A minibinder against a death-on-curing protein

The starting design is a 66-residue minibinder with three helices, set against a death-on-curing protein from Eubacteriales, or possibly one domain of it. Its first two helices and their adjoining loops lie across a largely helical, hydrophobic surface, with salt bridges at the margins, while the third helix touches down farther along. Every structure and outcome here is a computed prediction, and none has been tested experimentally.

Target sequence: MKRISVEQVIKLHDKLVGATGGHTGVRDFKLLESALNNAYATFDGRDLYEALEAKCANICFCMVYNHPFIDGNKRIGLYVMLILLEYNEMKLDFSQDDLVDLGLGIANGTYKQDYIQKWIIDHKV

Starting binder: MREYSREERREALRRLVEEIERNGDFDLRVVLEFKAAFPALFPVAGDGHDGAARYRRFRRALAAAQ

Co-folded model of the target and the binder:
């Protein structure tokens, strides 16, 4: 699958968070690497997250859970998820209200990785 | 605020993908178009209560998650 590098995520975060008045900066670089690489982990030579939806949901969840940036971790998790889905040619159809609901559920801890994956599948065109 | 069409939202997202493909620095215009296409992902200091309400809702959700 097509991927985004740690350095590219940092550049993206700087632009998108900085443009909205948030604090830029990486809090923990190892946790950032972990959030972006966990999706490609293997066990007994098999991917833990085989499907594109599973990988993107894992990245979104880990960006929030690992809290690698000073600010904007939930936002960057959603940004990277949407970008990776488009980069890998998966088309989604959702309203702004659908996206608000997803973001709120992630932020308050109600929606975990499995729910995020289901959300992607349910909005697939 | 004018709602972006499905095609306009996808084009804004593809322009970010193009920045990634060419290992670019995310041109400000590309970033601003993405922000306009996906306003739910940004705090909105909009023209009134809708922007403030969305921002307060987002802030309350963040506080509750901590």
């Amino acid at each position: 699958m097509k991927r985004i590098s740690v350095e590219q995520v940092i550049k993206l975060h700087d632009k998108l968070v900085g443009a909205t008045g948030g604090h830029t900066g990486v809090r923990d670089f190892k946790l950032l690497e972990s959030a972006l690489n966990n999706a490609y982990a293997t066990f007994d030579g098999r991917d833990l997250y085989e499907a594109l939806e599973a990988k993107c949901a894992n990245i979104c969840f880990c960006m929030v859970y690992n809290h690698p940036f000073i600010d904007g971790n939930k936002r960057i998790g959603l940004y990277v998820m949407l970008i990776l889905l488009e980069y890998n040619e998966m088309k989604l159809d959702f309203s702004q209200d659908d996206l608000v609901d997803l973001g709120l559920g992630i932020a308050n801890g109600t929606y975990k990785q499995d729910y995020i994956q289901k959300w992607i599948i349910d909005h697939k065109v | 605020m004018r709602e972006y069409s499905r095609e306009e939202r996808r084009e804004a997202l593809r322009r970010l993908v193009e920045e990634i493909e060419r290992n670019g620095d995310f041109d400000l215009r590309v970033v601003l178009e993405f922000k306009a296409a996906f306003p739910a992902l940004f705090p909105v200091a909009g023209d009134g209560h809708d922007g403030a309400a969305r921002y307060r809702r987002f802030r309350r959700a963040l506080a509750a998650a901590q």

Binder helix 1 lays Leu13, Leu16 and Val17 against target Ile83, while its arginines pair with target Glu86 and Asp93. Helix 2 and the loop after it cover target Leu16, Tyr79 and Leu99. Each round changes the incumbent, the best design so far.

Round 1 makes K35M in helix 2, where the lysine only grazes target Ala19 and Thr20. Under K35M, predicted binding is better, and the change is kept. The pose shifts, with the methionine settling against target Leu16, Ala19 and Tyr79 and binder Phe34 reaching target Ile83. A flexible, uncharged side chain probably suits this greasy patch better than one ending in a charge.

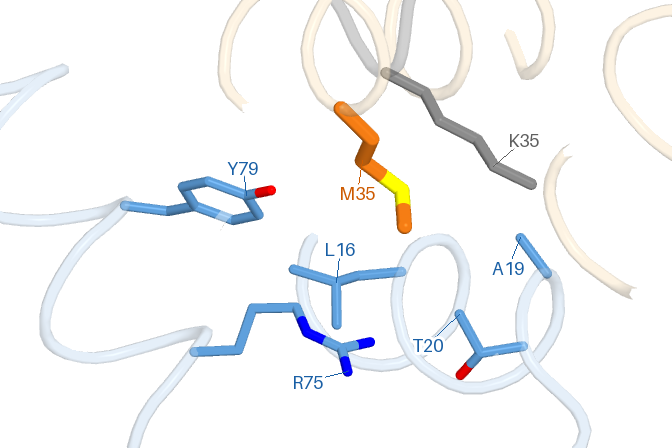
K35M is shown with target Leu16, Ala19, Thr20, Arg75 and Tyr79, the old side chain in gray, the new in orange and target residues in blue. Throughout, dashed lines are the polar contacts of just the one model drawn; the discussion ignores those that don't recur across predictions.

Round 2 makes H49R, at a loop histidine with no lasting target contact. The change is predicted to be neutral for binding, and the incumbent stays. The arginine finds no partner either, which presumably explains the indifference.

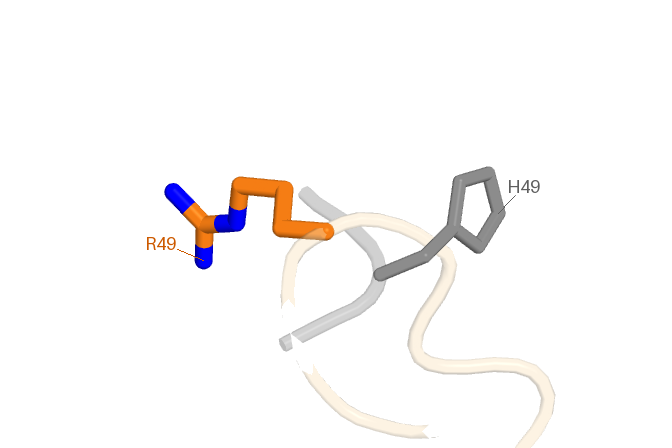
H49R is shown with no target residue near enough to draw.

Round 3 combines L13Q and A40L. Binder Leu13 rests on target Ile83 and Glu86, while Ala40 brushes target Arg75, Leu78 and Tyr79. No effect on affinity is expected, and neither change is kept. Gln13 gives up target Ile83 but hydrogen bonds to the backbone of target Leu82, and Leu40 presses on the alanine's neighbors plus target Leu99. A loss and a gain may cancel, or both may be small.

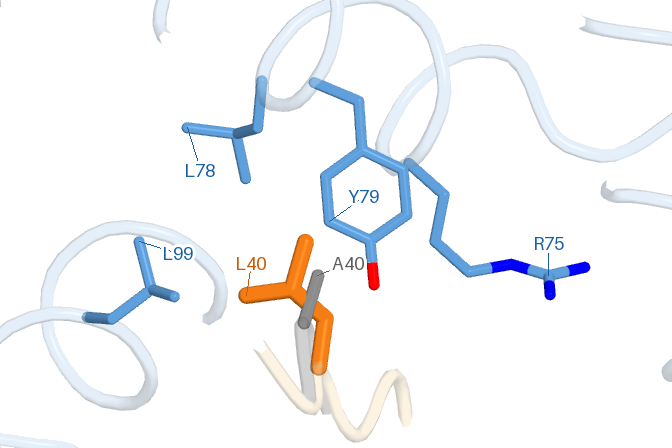
A40L is shown with target Arg75, Leu78, Tyr79 and Leu99.

Round 4 pairs L13F, at that same leucine, with F38V. Binder Phe38 lies on target Leu82, Phe94 and Leu99, its backbone hydrogen bonded to target Tyr79. The variant is modelled to bind about as well as the incumbent, which stands. Val38 retains target Phe94 and Leu99 but lets go of Leu82, which binder Phe13 now touches. The larger side chain may be covering for the smaller.

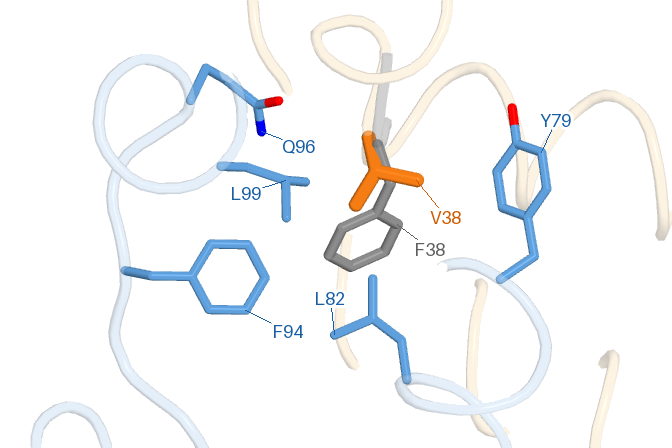
F38V is shown with target Tyr79, Leu82, Phe94, Gln96 and Leu99.

Round 5 brings L28D and R57D. Binder Leu28 only skims target Lys15, and Arg57, in helix 3, lies across target Thr20 and Gly21. Relative to the incumbent, the pair is predicted to disfavor complex formation, and it is dropped. Asp28 forms a salt bridge with target Lys15, but the short Asp57 loses touch with the target. An exposed ion pair may not repay the lost packing, though the changes cannot be judged separately.

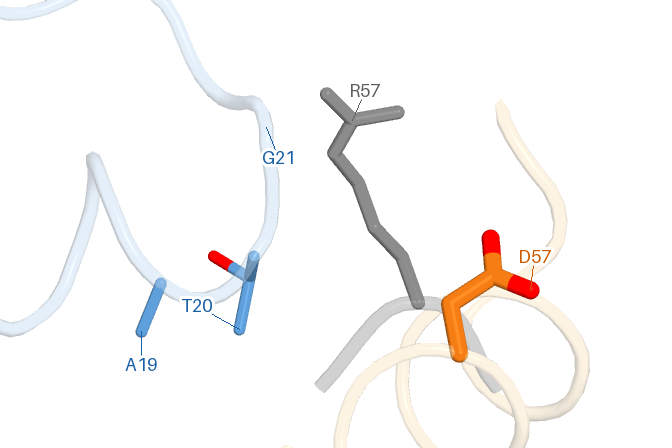
R57D is shown with target Ala19, Thr20 and Gly21.

Round 6 makes D25E and F26H in the loop after helix 1. Binder Asp25 is now in marginal contact with target Lys11, and Phe26 sits on target Lys11 and Leu12. Set against the incumbent, the variant has far inferior predicted binding and is discarded. Glu25 pairs with target Lys15, and His26 touches all three of these target residues. Contacts persist, so the trouble may be a polar ring lying on a leucine, although the glutamate could share the blame.

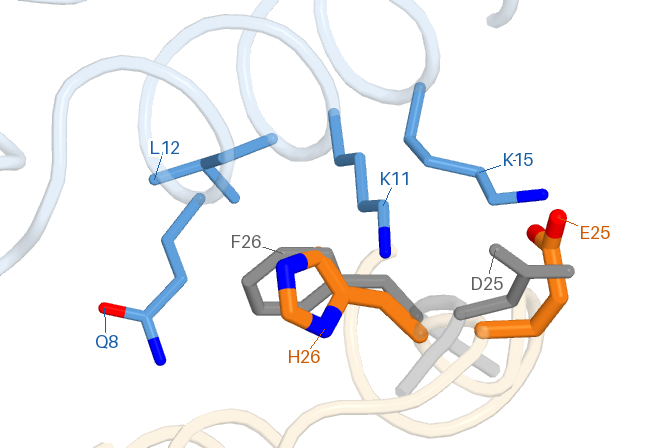
F26H and D25E are shown with target Gln8, Lys11, Leu12 and Lys15.

Round 7 tries F34M in helix 2, where the ring meets target Tyr79 and Ile83. Under F34M, computed binding is essentially unaffected, so the phenylalanine stays. Methionine reaches the same two residues, suggesting that hydrophobic bulk serves here without an aromatic ring.

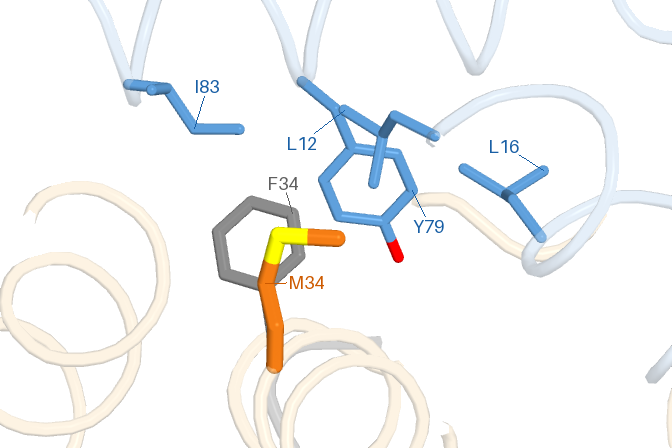
F34M is shown with target Leu12, Leu16, Tyr79 and Ile83.

Round 8 joins F26V and F42W. Binder Phe26 covers target Lys11 and Leu12, and Phe42 leans on target Arg75. Introduced together, they are a predicted setback for binding and are not kept. Val26 loses that packing and offers only a backbone hydrogen bond to target Lys15, while Trp42 lies against target Thr20 instead. The valine may be too short, or the tryptophan too bulky.

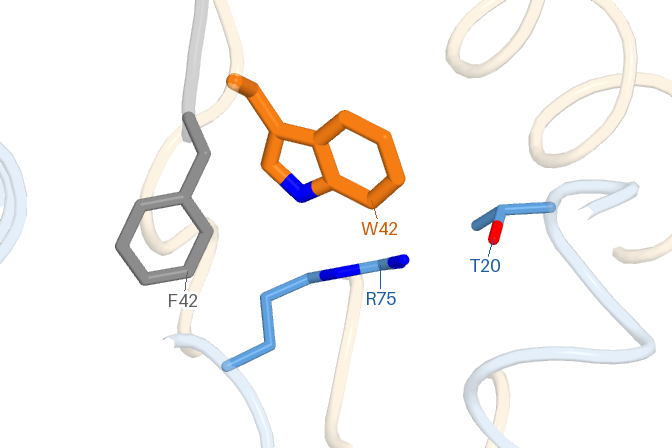
F42W is shown with target Thr20 and Arg75, the old binder overlaid on the new pose.

Round 9 makes E21M in helix 1, where the glutamate lies against target Tyr87. The expected effect on affinity is detrimental, and the glutamate stays. Methionine still touches the tyrosine, but binder Ile20 slips off it, and binder Val31 and Phe34 lose target Leu12 and Ile83. Perhaps the carboxylate helps seat the helix beside the tyrosine hydroxyl, though the contacts do not settle this.

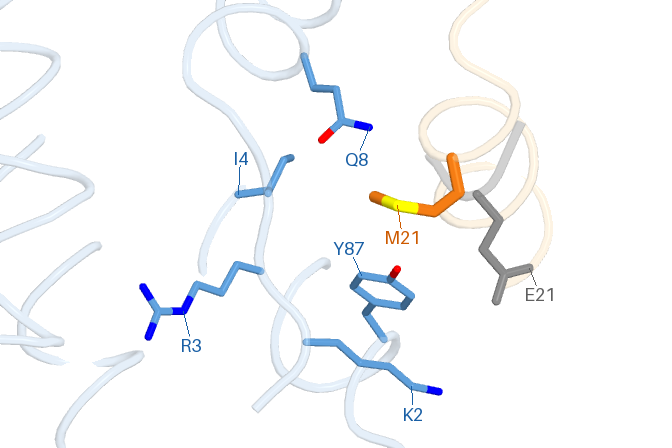
E21M is shown with target Lys2, Arg3, Ile4, Gln8 and Tyr87.

Round 10 makes L16Y, at a binder leucine nestled against target Leu12 and Ile83. The variant is predicted to be a far worse binder than the incumbent and is rejected. No reliable docked arrangement emerges, so there are no new contacts to read. Most likely the large ring and its hydroxyl cannot fit between these aliphatic side chains.

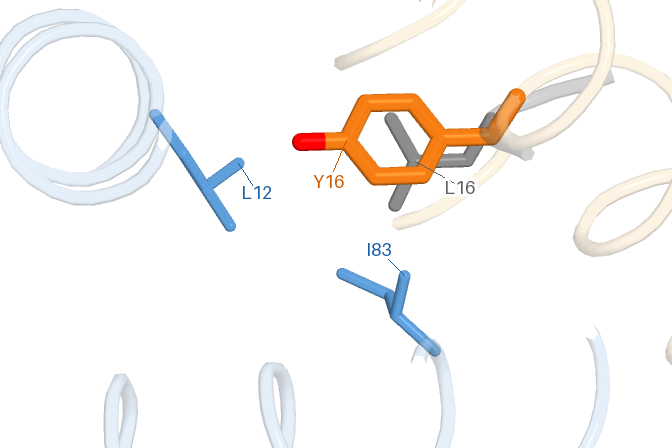
L16Y is shown with target Leu12 and Ile83.

Round 11 makes L13R, again at the leucine on target Ile83 and Glu86. In the prediction, L13R disfavors complex formation relative to the incumbent, and it is set aside. The arginine touches target Leu82 and forms a salt bridge with Glu86, but leaves Ile83. Glutamine and phenylalanine also left it and were tolerated in their paired changes, so the likelier cost is a charge at the edge of the hydrophobic patch.

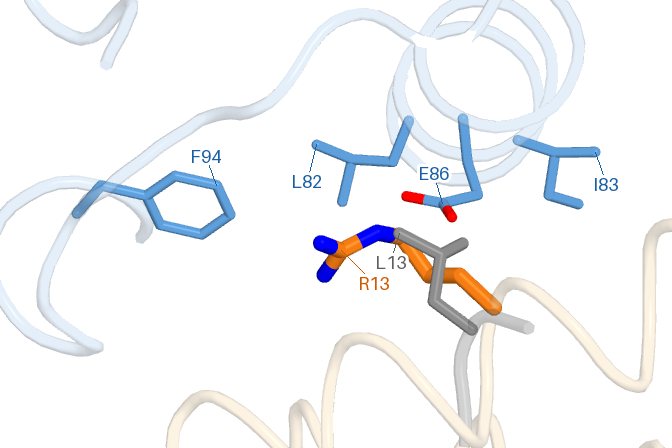
L13R is shown with target Leu82, Ile83, Glu86 and Phe94.

Round 12 combines A40G and G46D in the long loop after helix 2. Binder Ala40 sits lightly by target Arg75, Leu78 and Tyr79, and Gly46 has no consistent contact. Compared with the incumbent, the variant's predicted binding is superior, and both changes are carried forward. The backbone of Gly40 hydrogen bonds to target Gln96. Asp46 tucks against target Gly72, Lys74 and Arg75, engaging the arginine through both a salt bridge and a backbone hydrogen bond. An acid is a natural fit for this basic stretch, but the glycine's flexibility may also contribute.

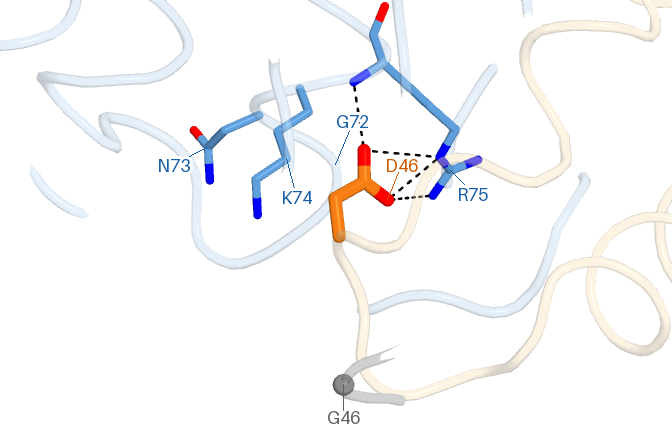
G46D is shown with target Gly72, Asn73, Lys74 and Arg75, the old binder overlaid on the new pose.

Round 13 makes M35Y and L41V. Binder Met35 contacts target Leu16 and Ala19, and Leu41 contacts target Leu78, Tyr79 and Leu99. Under this pair, modelled binding is about the same, and the incumbent holds. Tyr35 lies on target Leu16 and Tyr79 and hydrogen bonds to the backbone of target Leu12, while Val41 keeps the leucine's partners and adds target Arg75. Both sites seem to allow some variation in size.

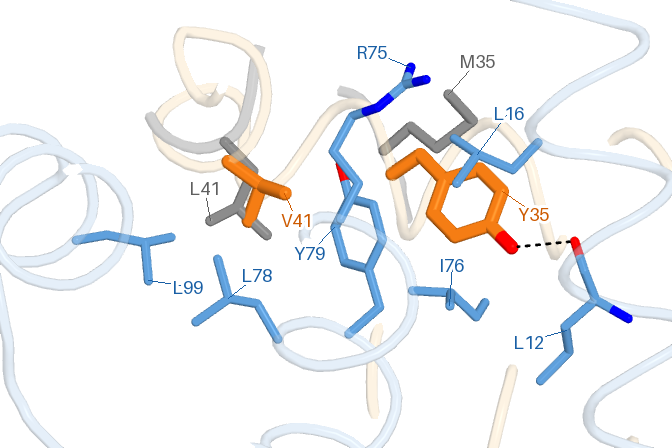
M35Y and L41V are shown with target Leu12, Leu16, Arg75, Ile76, Leu78, Tyr79 and Leu99.

Round 14 pairs F26L with A45P. Binder Phe26 touches target Gln8, Lys11 and Leu12, and the backbone of Ala45 hydrogen bonds to target Lys74. Introduced into this binder, the two are a predicted improvement for binding, and both are kept. Leu26 rests on target Lys11, Leu12 and Lys15, and Pro45 meets target Ala107. Leucine is less polar than histidine and longer than valine, which may suit this site, while proline may stiffen the loop. Neither is tested alone.

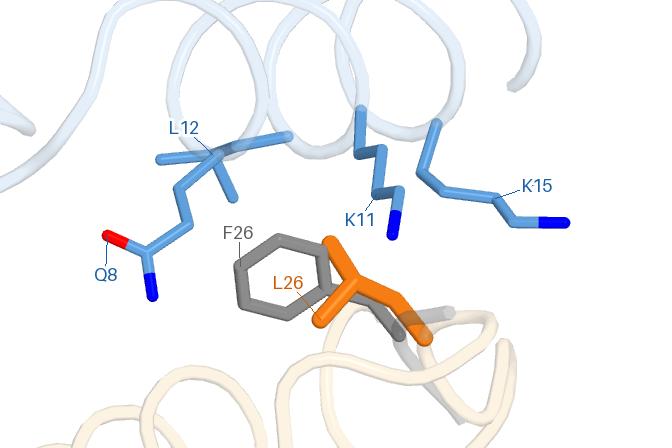
F26L is shown with target Gln8, Lys11, Leu12 and Lys15.

Round 15 tries G40F, at the glycine whose backbone bonds to target Gln96. The computed effect on affinity is strongly detrimental, so the glycine remains. The ring contacts target Gln96, Leu99 and Val100, but the hydrogen bond goes and binder Val44 leaves target Arg75. Leucine was tolerated here alongside L13Q before the loop changed, so bulk alone may not explain it. The remodelled loop may depend on glycine's backbone freedom, or have no room for a rigid ring.

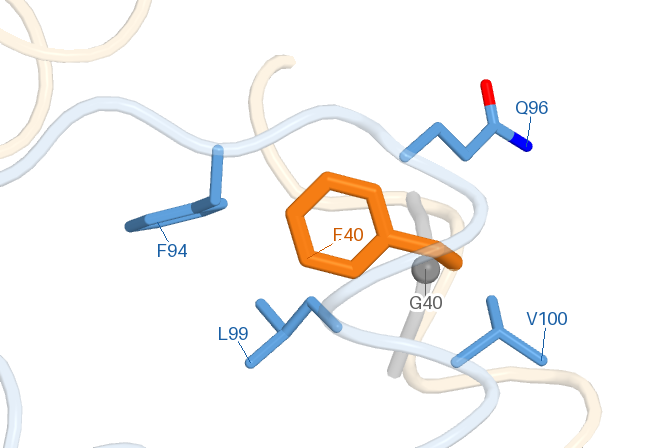
G40F is shown with target Phe94, Gln96, Leu99 and Val100.

Round 16 makes R6K near the start of helix 1, where the arginine forms a salt bridge with target Asp93. This variant is expected to bind as well as the incumbent and does not replace it. Lysine makes the same bridge, so either positive side chain appears to serve.

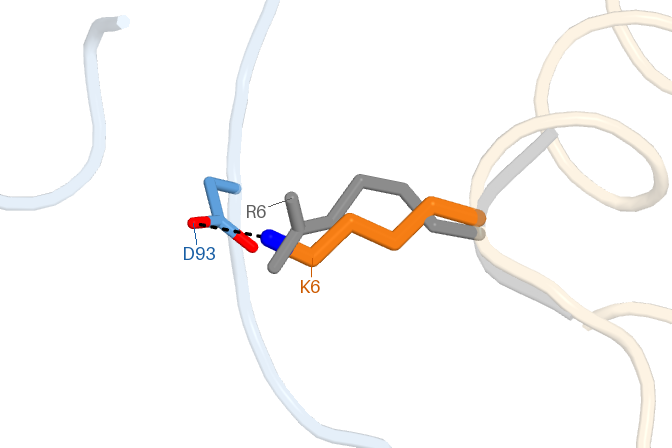
R6K is shown with target Asp93.

Round 17 makes V17N, at a valine seated on target Ile83, Glu86 and Tyr87. Relative to the incumbent, V17N is predicted to strongly disfavor complex formation, and it is dropped. The asparagine hydrogen bonds to the backbone of target Ile83, but of its packing partners only Tyr87 remains. One hydrogen bond is probably poor payment for putting an amide into a hydrophobic contact.

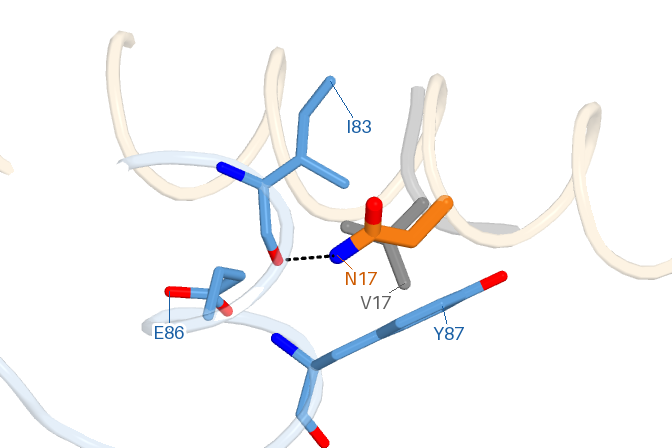
V17N is shown with target Ile83, Glu86 and Tyr87.

Round 18 combines V17I, at the same valine, with E18R, at a glutamate that makes no lasting target contact. Set against the incumbent, the variant shows superior predicted binding, and both changes are adopted. Ile17 keeps all three of the valine's partners, Arg18 stays clear of the target, and binder Arg14 gains a salt bridge with target Glu86. The extra carbon may fill the site better, or the charge reversal may help indirectly near that acidic residue.

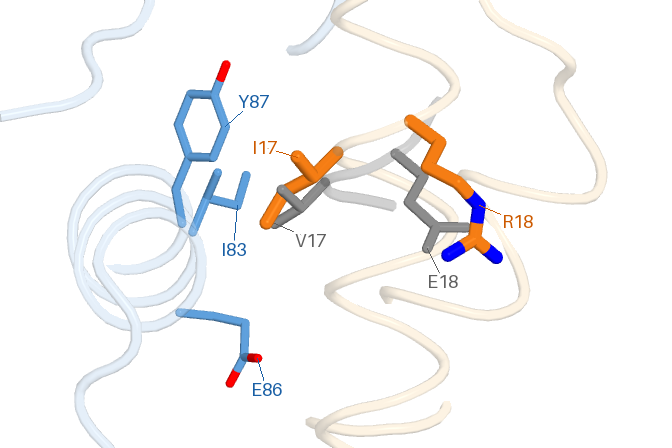
V17I and E18R are shown with target Ile83, Glu86 and Tyr87.

Round 19 makes R54A in helix 3, where the arginine lies on target Thr20, close to the like charge of target Arg75. Under R54A, predicted binding is worse, and the arginine is retained. Alanine still touches the threonine and removes the apparent repulsion, but binder Val44 loses target Arg75 and binder Asp47 loses target Gly22. The arginine may help hold that acidic loop in place.

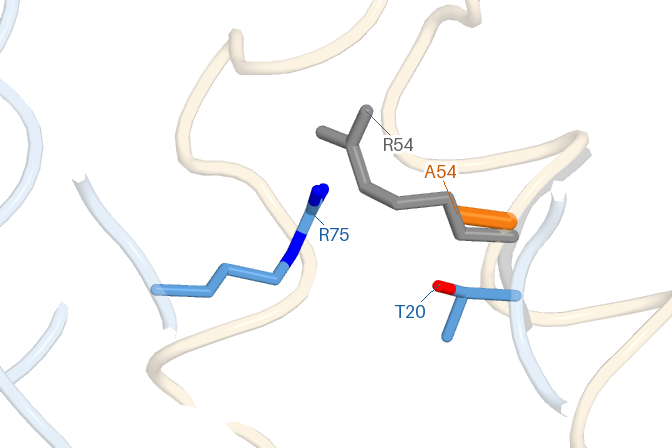
R54A is shown with target Thr20 and Arg75.

The best design is the one from round 18, carrying V17I, E18R, F26L, K35M, A40G, A45P and G46D. It is predicted to bind far better than the start, with a confidently modelled interface.

Final binder: MREYSREERREALRRLIREIERNGDLDLRVVLEFMAAFPGLFPVPDDGHDGAARYRRFRRALAAAQ

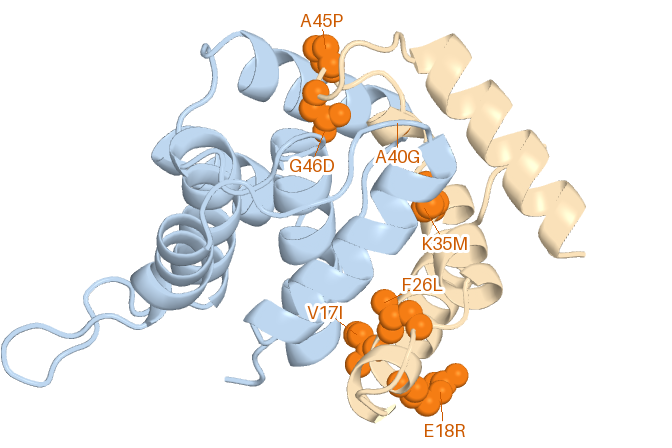
The final complex is shown with the target in pale blue, the binder in pale orange and the changed side chains as orange spheres.

For this target, the predictions favor a hydrophobic center with closely fitted side chains. Target Leu12, Ile83 and Tyr87 are best met by leucine at binder position 16 and isoleucine or valine at 17, with leucine at 13 and 26 alongside. The patch around target Leu16, Tyr79 and Leu99 is more forgiving, taking phenylalanine or methionine at binder 34, methionine at 35, and nonpolar residues at 38 and 41.

Around that center, the predictions favor positive residues at binder 6, 10 and 14 facing target Asp93 and Glu86, and glutamate at 21 beside target Tyr87. The long loop does best with Gly40, Pro45 and Asp46, the aspartate engaging target Arg75, though each arrived with another change. Binder Arg54, and probably Arg57, are worth keeping over target Thr20.

The things to avoid are tyrosine at binder 16, asparagine at 17, a positive charge at 13 or 35, phenylalanine at 40, and possibly a polar or short residue at 26. In these predictions, a new salt bridge or hydrogen bond seldom pays when it comes at the expense of hydrophobic packing.